User: The target is UPF0147 protein EU530_00830: MPRKTKKQISEEITETLEQANYLLDQISGDNSVPRNIRRVTGEATEAINNDEESPAVNASNAISLLDDLSQDPNCPLHTRTRIYQILSLLEQIKD
The starting binder is a nanobody: QVQLVESGGALVQPGGSLRLSCAASGFTVSSYIMKWYRQAPGKEREWVATIYKKRGLTAYEDSVKGRFTISRDDARNTVYLQMNSLKPEDTAVYYCAKYEYSSYSGEIDHSWGQGTQVTVSS

Modelled complex:
């Protein structure tokens, strides 16, 4: 099997970021989710879509925000599950 | 002053295609998250597609994925929604939205256009 090209790696990062964006948007747009959690997921959305840094730097910044959130005892179970899914996606992003 | 003007809505047959346009003024579309929503009669407004800032990542609601494409022309400051393989359930008023998030309040506050009617009928 040939190793991945630069194009294939870039496409995988794009797909991963698109899925992360979708999941973050579901949390931050859900009024049943506590406000502090919606706030932090909104900050994570801004972080992963920062045009001034690489995808890996963006992912690292978003992971820091979401790790703190995943340990919040007031985070609903279904939201915590989505946060872990987002973290798993973002940890795949390396430059 | 922020202004969004949708156009391109029409009556089309099932299986047809249509391209909606959202002409923006008062801000640069590539600096903001832009979205399409739709609202069928008697239903709540629902999300359809998103295009993110300058990198231009996209996301789609499951029922439109593979059929609809959101895109942007930065020179014209315009966002598009290309709709292919249209179905009767796609019938709705389609709205362009400028996403705005306040980190202070934790609120999402969209700026909306007037909407454009899409009708998919035999």
């Amino acid at each position: 099997m040939p190793r991945k090209t630069k194009k294939q790696i870039s496409e995988e990062i794009t797909e991963t970021l698109e899925q992360a964006n979708y999941l973050l948007d579901q949390i931050s747009g859900d009024n049943s989710v506590p406000r502090n959690i919606r706030r932090v997921t909104g900050e994570a959305t801004e972080a992963i879509n920062n045009d001034e840094e690489s995808p890996a730097v963006n992912a690292s910044n978003a992971i820091s925000l979401l790790d703190d959130l995943s340990q919040d005892p007031n985070c609903p179970l279904h939201t915590r599950t989505r946060i872990y899914q987002i973290l798993s996606l973002l940890e795949q992003i390396k430059d | 002053q922020v202004q969004l003007v949708e156009s391109g809505g029409a009556l089309v047959q099932p299986g047809g295609s249509l391209r909606l346009s959202c002409a923006a003024s008062g801000f640069t579309v590539s600096s903001y998250i832009m979205k399409w929503y739709r609202q069928a009669p008697g239903k709540e407004r629902e999300w359809v597609a998103t295009i993110y800032k300058k990198r231009g990542l996209t996301a789609y609601e499951d029922s439109v994925k593979g059929r609809f494409t959101i895109s942007r022309d930065d020179a014209r400051n315009t966002v598009y929604l290309q709709m292919n393989s249209l179905k009767p359930e796609d019938t709705a008023v389609y709205y362009c939205a400028k996403y705005e998030y306040s980190s202070y309040s934790g609120e999402i506050d969209h700026s909306w256009g007037q909407g454009t009617q899409v009708t998919v009928s035999s």
How does it sit on the target?

Expert: It lies across a mostly helical surface. With each chain numbered sequentially, without an antibody scheme, binder K35, K53 and E107 form salt bridges with target D25, E46 and R38, respectively. Binder W47 rests on target Y22, while CDR2 covers target T14, L17, N21 and N49. All structures and outcomes here are computed predictions, with no binding measurements behind them.

User: In the first step, is complex formation favoured or disfavoured by K35→H?

Expert: Strongly disfavoured, in the prediction. This CDR1 lysine pairs with target D25, and with histidine the binder has no reliable placement. Shorter and mostly uncharged, histidine probably cannot sustain the salt bridge.

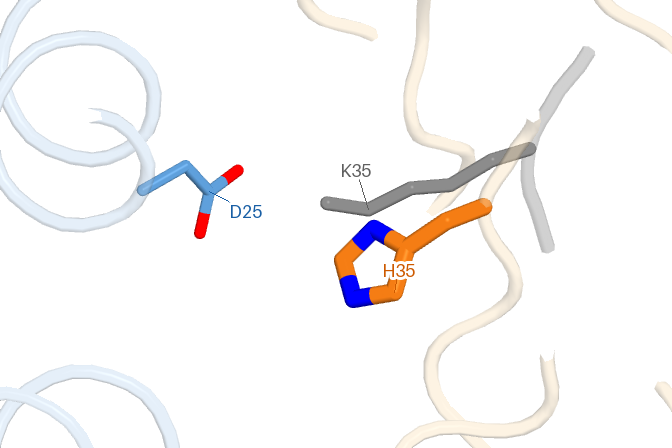
K35→H beside target D25, with the old side chain gray, the new one orange and the target's residues blue. These views use one predicted model apiece and draw its polar contacts as dashes; the description keeps to bonds found in a majority of the models.

User: If the binder carried Y52→K, would its binding get stronger?

Expert: No, it is predicted to weaken sharply. The CDR2 tyrosine lies against target N21 and N49, whereas the variant gives no trustworthy complex. A thin, charged chain seems a poor substitute for the broad ring.

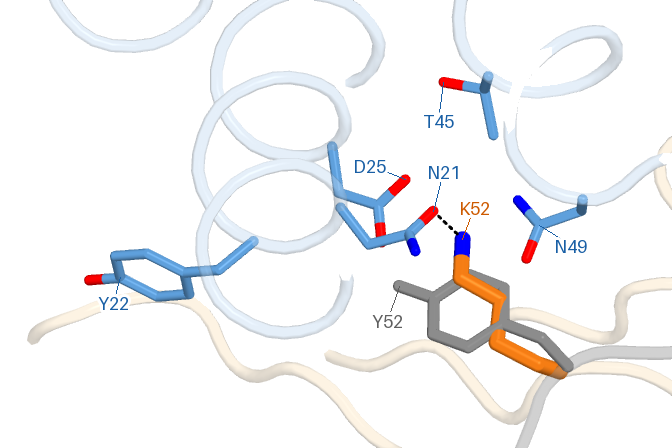
Y52→K with target N21, Y22, D25, T45 and N49.

User: Does it bind better with A59→L?

Expert: No, predicted binding is about the same. The CDR2 alanine only grazes target E18 and Y22, while leucine settles against both and target N21. The added contact brings no evident benefit, so alanine stays.

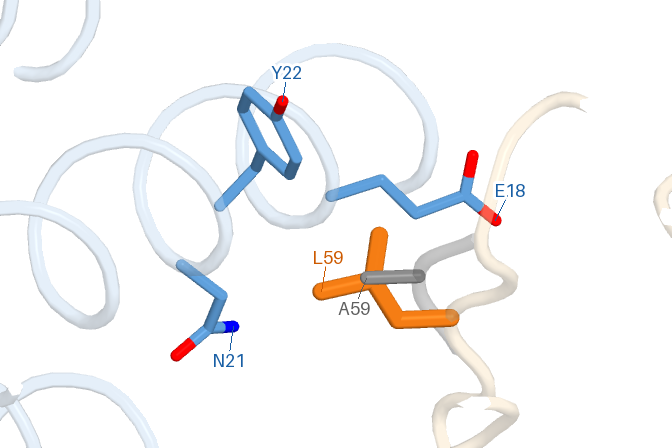
A59→L with target E18, N21 and Y22.

User: Does K53→W weaken binding?

Expert: Yes, the predicted loss is large. Tryptophan removes the CDR2 charge that pairs with target E46 and adds bulk, which may be why the binder's position becomes uncertain.

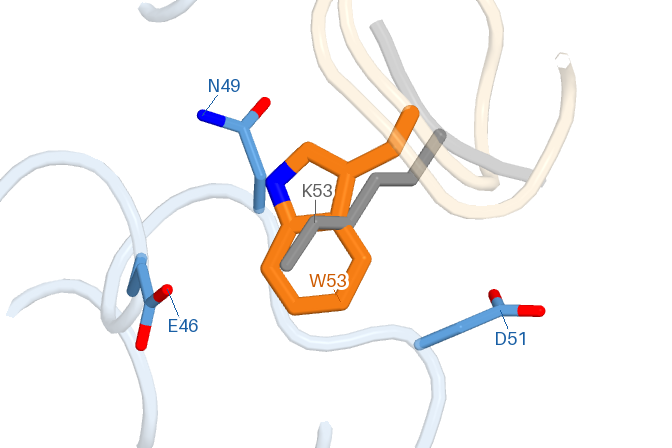
K53→W with target E46, N49 and D51.

User: Is complex formation favoured or disfavoured by Y99→M?

Expert: Favoured, as modelled, and this becomes the current lead. In CDR3, tyrosine only brushes target D25, S28 and E46, while methionine lies on target G42. Glycine leaves the helix surface open, which plausibly suits a flexible, nonpolar chain.

Elsewhere, binder E44 gains a hydrogen bond to target N31, and binder W47 and Y52 gain packing against target D25 and T45, respectively. Binder R55 loses its hydrogen bond to the backbone of target E53, and binder Y101 stops resting on target R39.

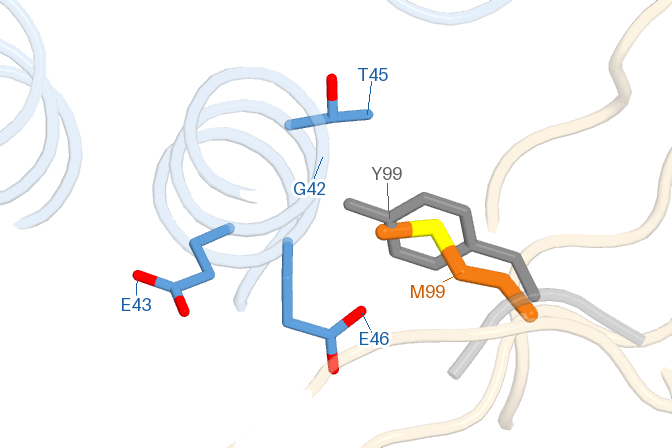
Y99→M with target G42, E43, T45 and E46, the old binder laid onto the new pose.

User: If the current lead carried I33→S, would binding get stronger?

Expert: No, it is expected to be far weaker. This CDR1 isoleucine sits against target T45, and serine yields no dependable complex. A small polar group probably leaves that patch uncovered.

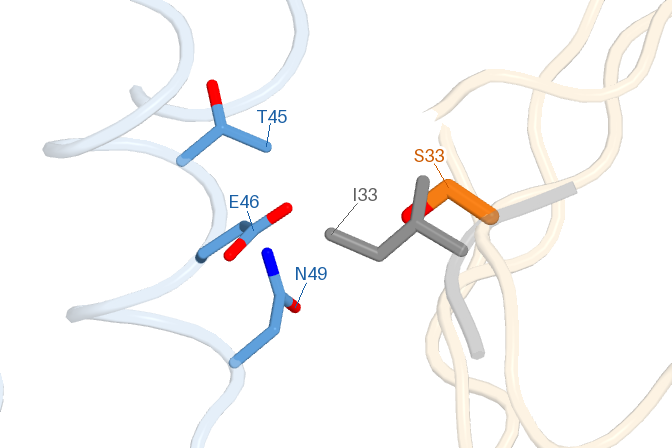
I33→S with target T45, E46 and N49.

User: Does the binder do better with A59→Y?

Expert: No, much worse in the prediction. Alanine now rests against target Y22, and the tyrosine variant cannot be placed with confidence. Since leucine is tolerated in the starting design, the site may accept some growth but not a rigid ring.

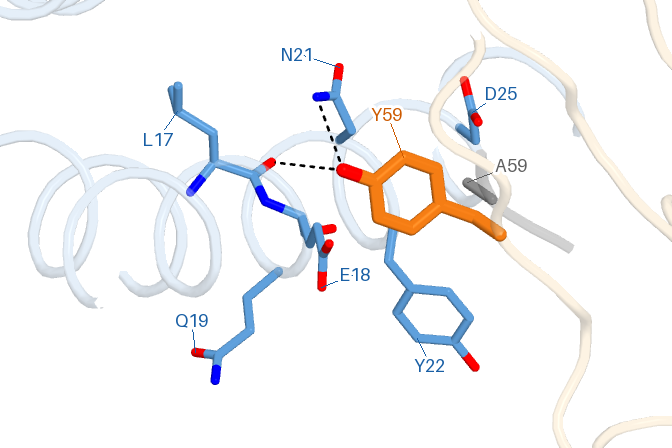
A59→Y with nearby target residues, including E18, N21 and Y22.

User: Does K53→R weaken binding?

Expert: Yes, predicted binding falls steeply. Lysine bridges to target E46 and leans on target N49, while arginine leaves the docking unresolved. The charge is retained, so shape apparently matters too.

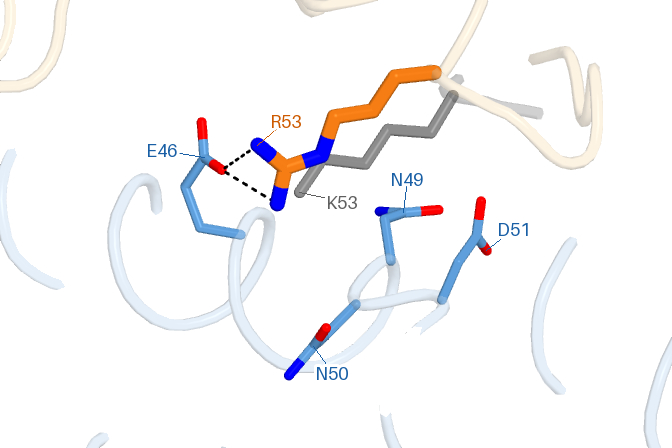
K53→R with target E46, N49, N50 and D51.

User: Is the complex favoured or disfavoured by L57→Y?

Expert: Heavily disfavoured, as computed. The CDR2 leucine nestles against target L17 and E18, and tyrosine gives no convincing arrangement. Its longer, flat side chain may not fit that stretch of helix.

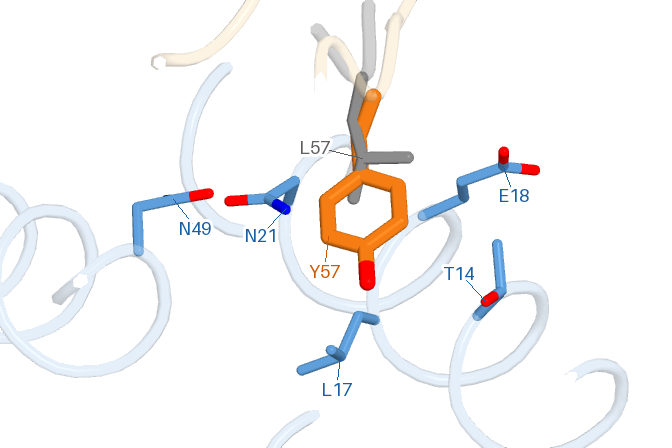
L57→Y with target T14, L17, E18, N21 and N49.

User: Would K53→S make binding stronger?

Expert: No, modelled binding is much weaker, with no settled placement. Serine is uncharged and probably too short to replace lysine's contacts with target E46 and N49.

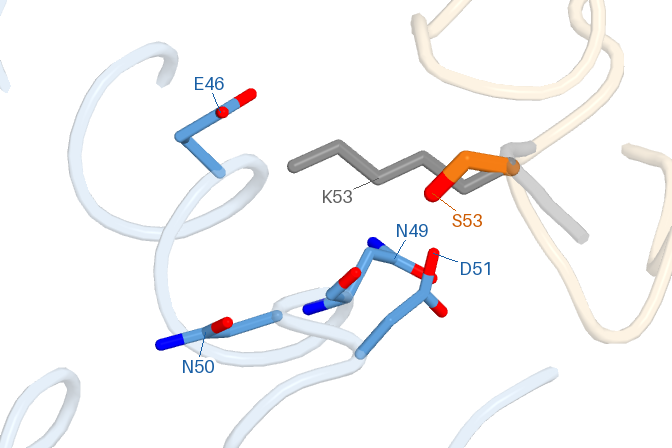
K53→S with target E46, N49, N50 and D51, the variant laid onto the earlier design's pose.

User: Does the nanobody bind better with I33→L?

Expert: No, it is predicted to bind far worse. Isoleucine's contact with target T45 gives way to an uncertain complex. Leucine is similarly sized and nonpolar, which suggests that branching close to the backbone matters here.

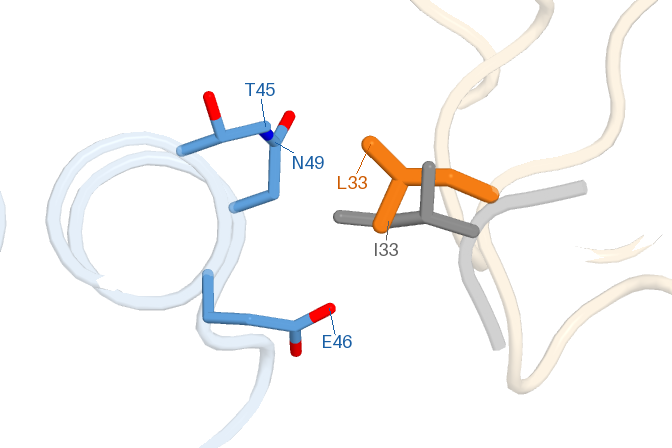
I33→L with target T45, E46 and N49.

User: Does K53→F weaken binding?

Expert: Yes, severely in the prediction, and no clear binding mode emerges. Phenylalanine might cover target N49 as lysine does, but it has no charge to offer target E46.

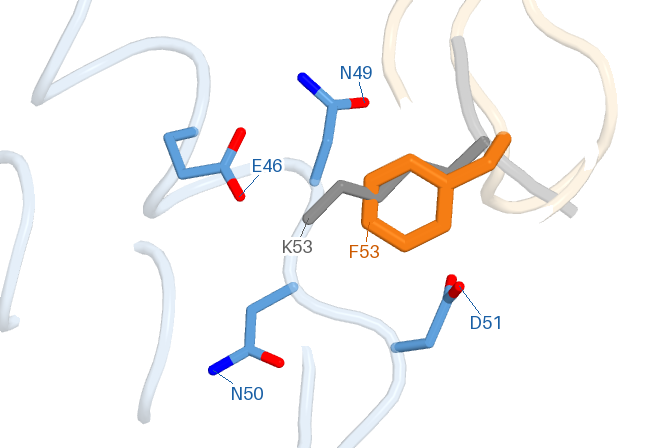
K53→F with target E46, N49, N50 and D51, the variant laid onto the earlier design's pose.

User: Is complex formation favoured or disfavoured by K53→Q?

Expert: Greatly disfavoured, as modelled, with the binder's position again in doubt. Glutamine is fairly long and can form hydrogen bonds, but its neutral amide apparently cannot stand in for the salt bridge to target E46.

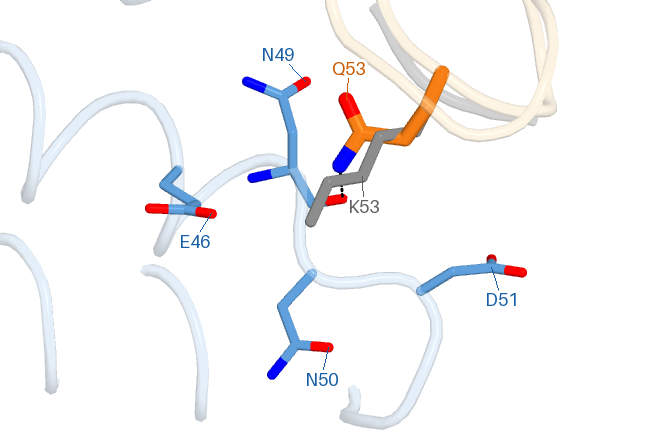
K53→Q with target E46, N49, N50 and D51.

User: If the binder carried Y101→M, would its binding get stronger?

Expert: Yes, it is predicted to get much stronger, and the mutation joins M99 in the current lead. Before this step, the CDR3 tyrosine has no consistent contact with the target. Methionine lies against target G42 and E43, probably because it can bend along the helix where a stiff ring cannot.

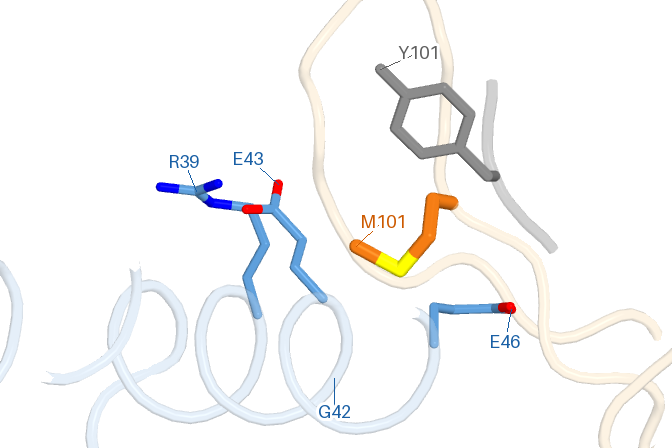
Y101→M with target R39, G42, E43 and E46.

User: Does it bind better with E107→D?

Expert: Yes, predicted binding improves, and the current lead takes on D107 too. At this stage the CDR3 glutamate merely rests on target R39. Aspartate restores the salt bridge to target R38, touches target R35 and hydrogen-bonds through its backbone to target R39.

Binder M101 adds packing and binder S102 a backbone hydrogen bond, both with target R39, while binder I108 shifts from target R39 to R38. The shorter acid may let the loop sit closer to these arginines.

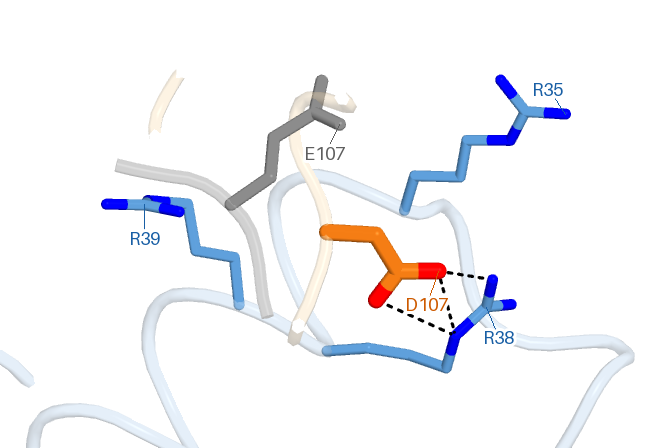
E107→D with target R35, R38 and R39.

User: Does K53→R weaken binding in this background?

Expert: Yes, the predicted drop is large, so lysine stays. Lysine pairs with target E46 and leans on target N49, whereas arginine bridges to target E46 and D51 and hydrogen-bonds to the backbone of target N49. Binder M101 gains contact with target E46, and binder D107 loses its backbone bond to target R39. These contacts do not readily explain so large a drop.

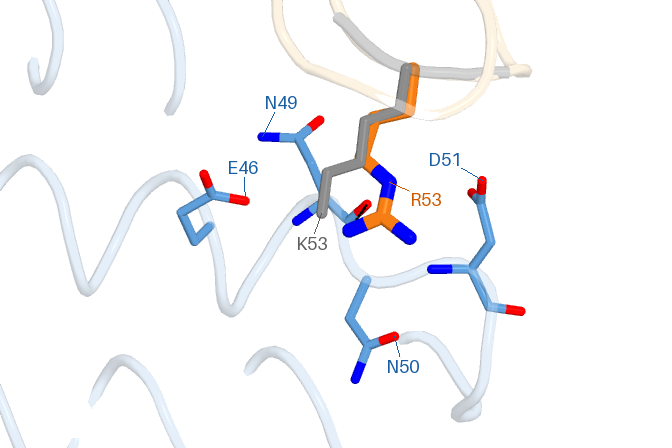
K53→R with target E46, N49, N50 and D51.

User: Which design comes out best overall?

Expert: The one carrying Y99→M, Y101→M and E107→D. Its interface is confidently modelled, and it is predicted to bind far better than the start.

Its sequence is: QVQLVESGGALVQPGGSLRLSCAASGFTVSSYIMKWYRQAPGKEREWVATIYKKRGLTAYEDSVKGRFTISRDDARNTVYLQMNSLKPEDTAVYYCAKMEMSSYSGDIDHSWGQGTQVTVSS

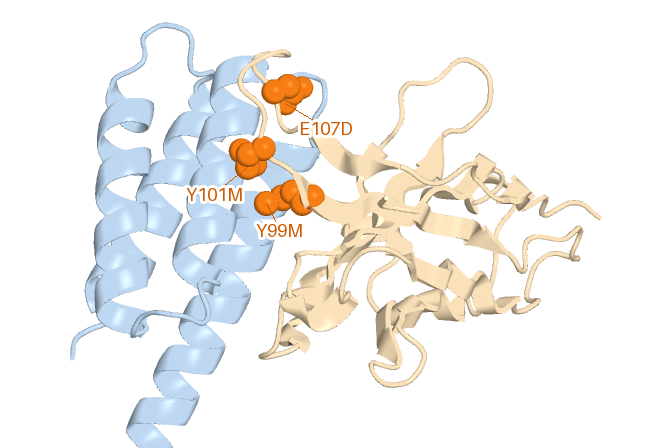
The whole final complex, with the target pale blue, the binder pale orange and the side chains that differ from the start as orange spheres.

User: What does this target want from a binder?

Expert: In CDR3, the predictions favour flexible, nonpolar methionines over tyrosines at binder positions 99 and 101, around target G42, and a short acid at binder 107 facing target R38.

They also favour keeping the lysines at binder 35 and 53 opposite target D25 and E46. Around those charges, they prefer the branched binder I33 on target T45, the aromatic binder Y52 across target N21, T45 and N49, and the aliphatic binder L57 on target L17 and E18.

On the binder, they argue against tyrosine at 57 or 59, serine or leucine at 33, histidine at 35, lysine at 52 and every replacement tried at 53. Even a conservative mutation can be costly, and extra contacts alone do not guarantee better predicted binding.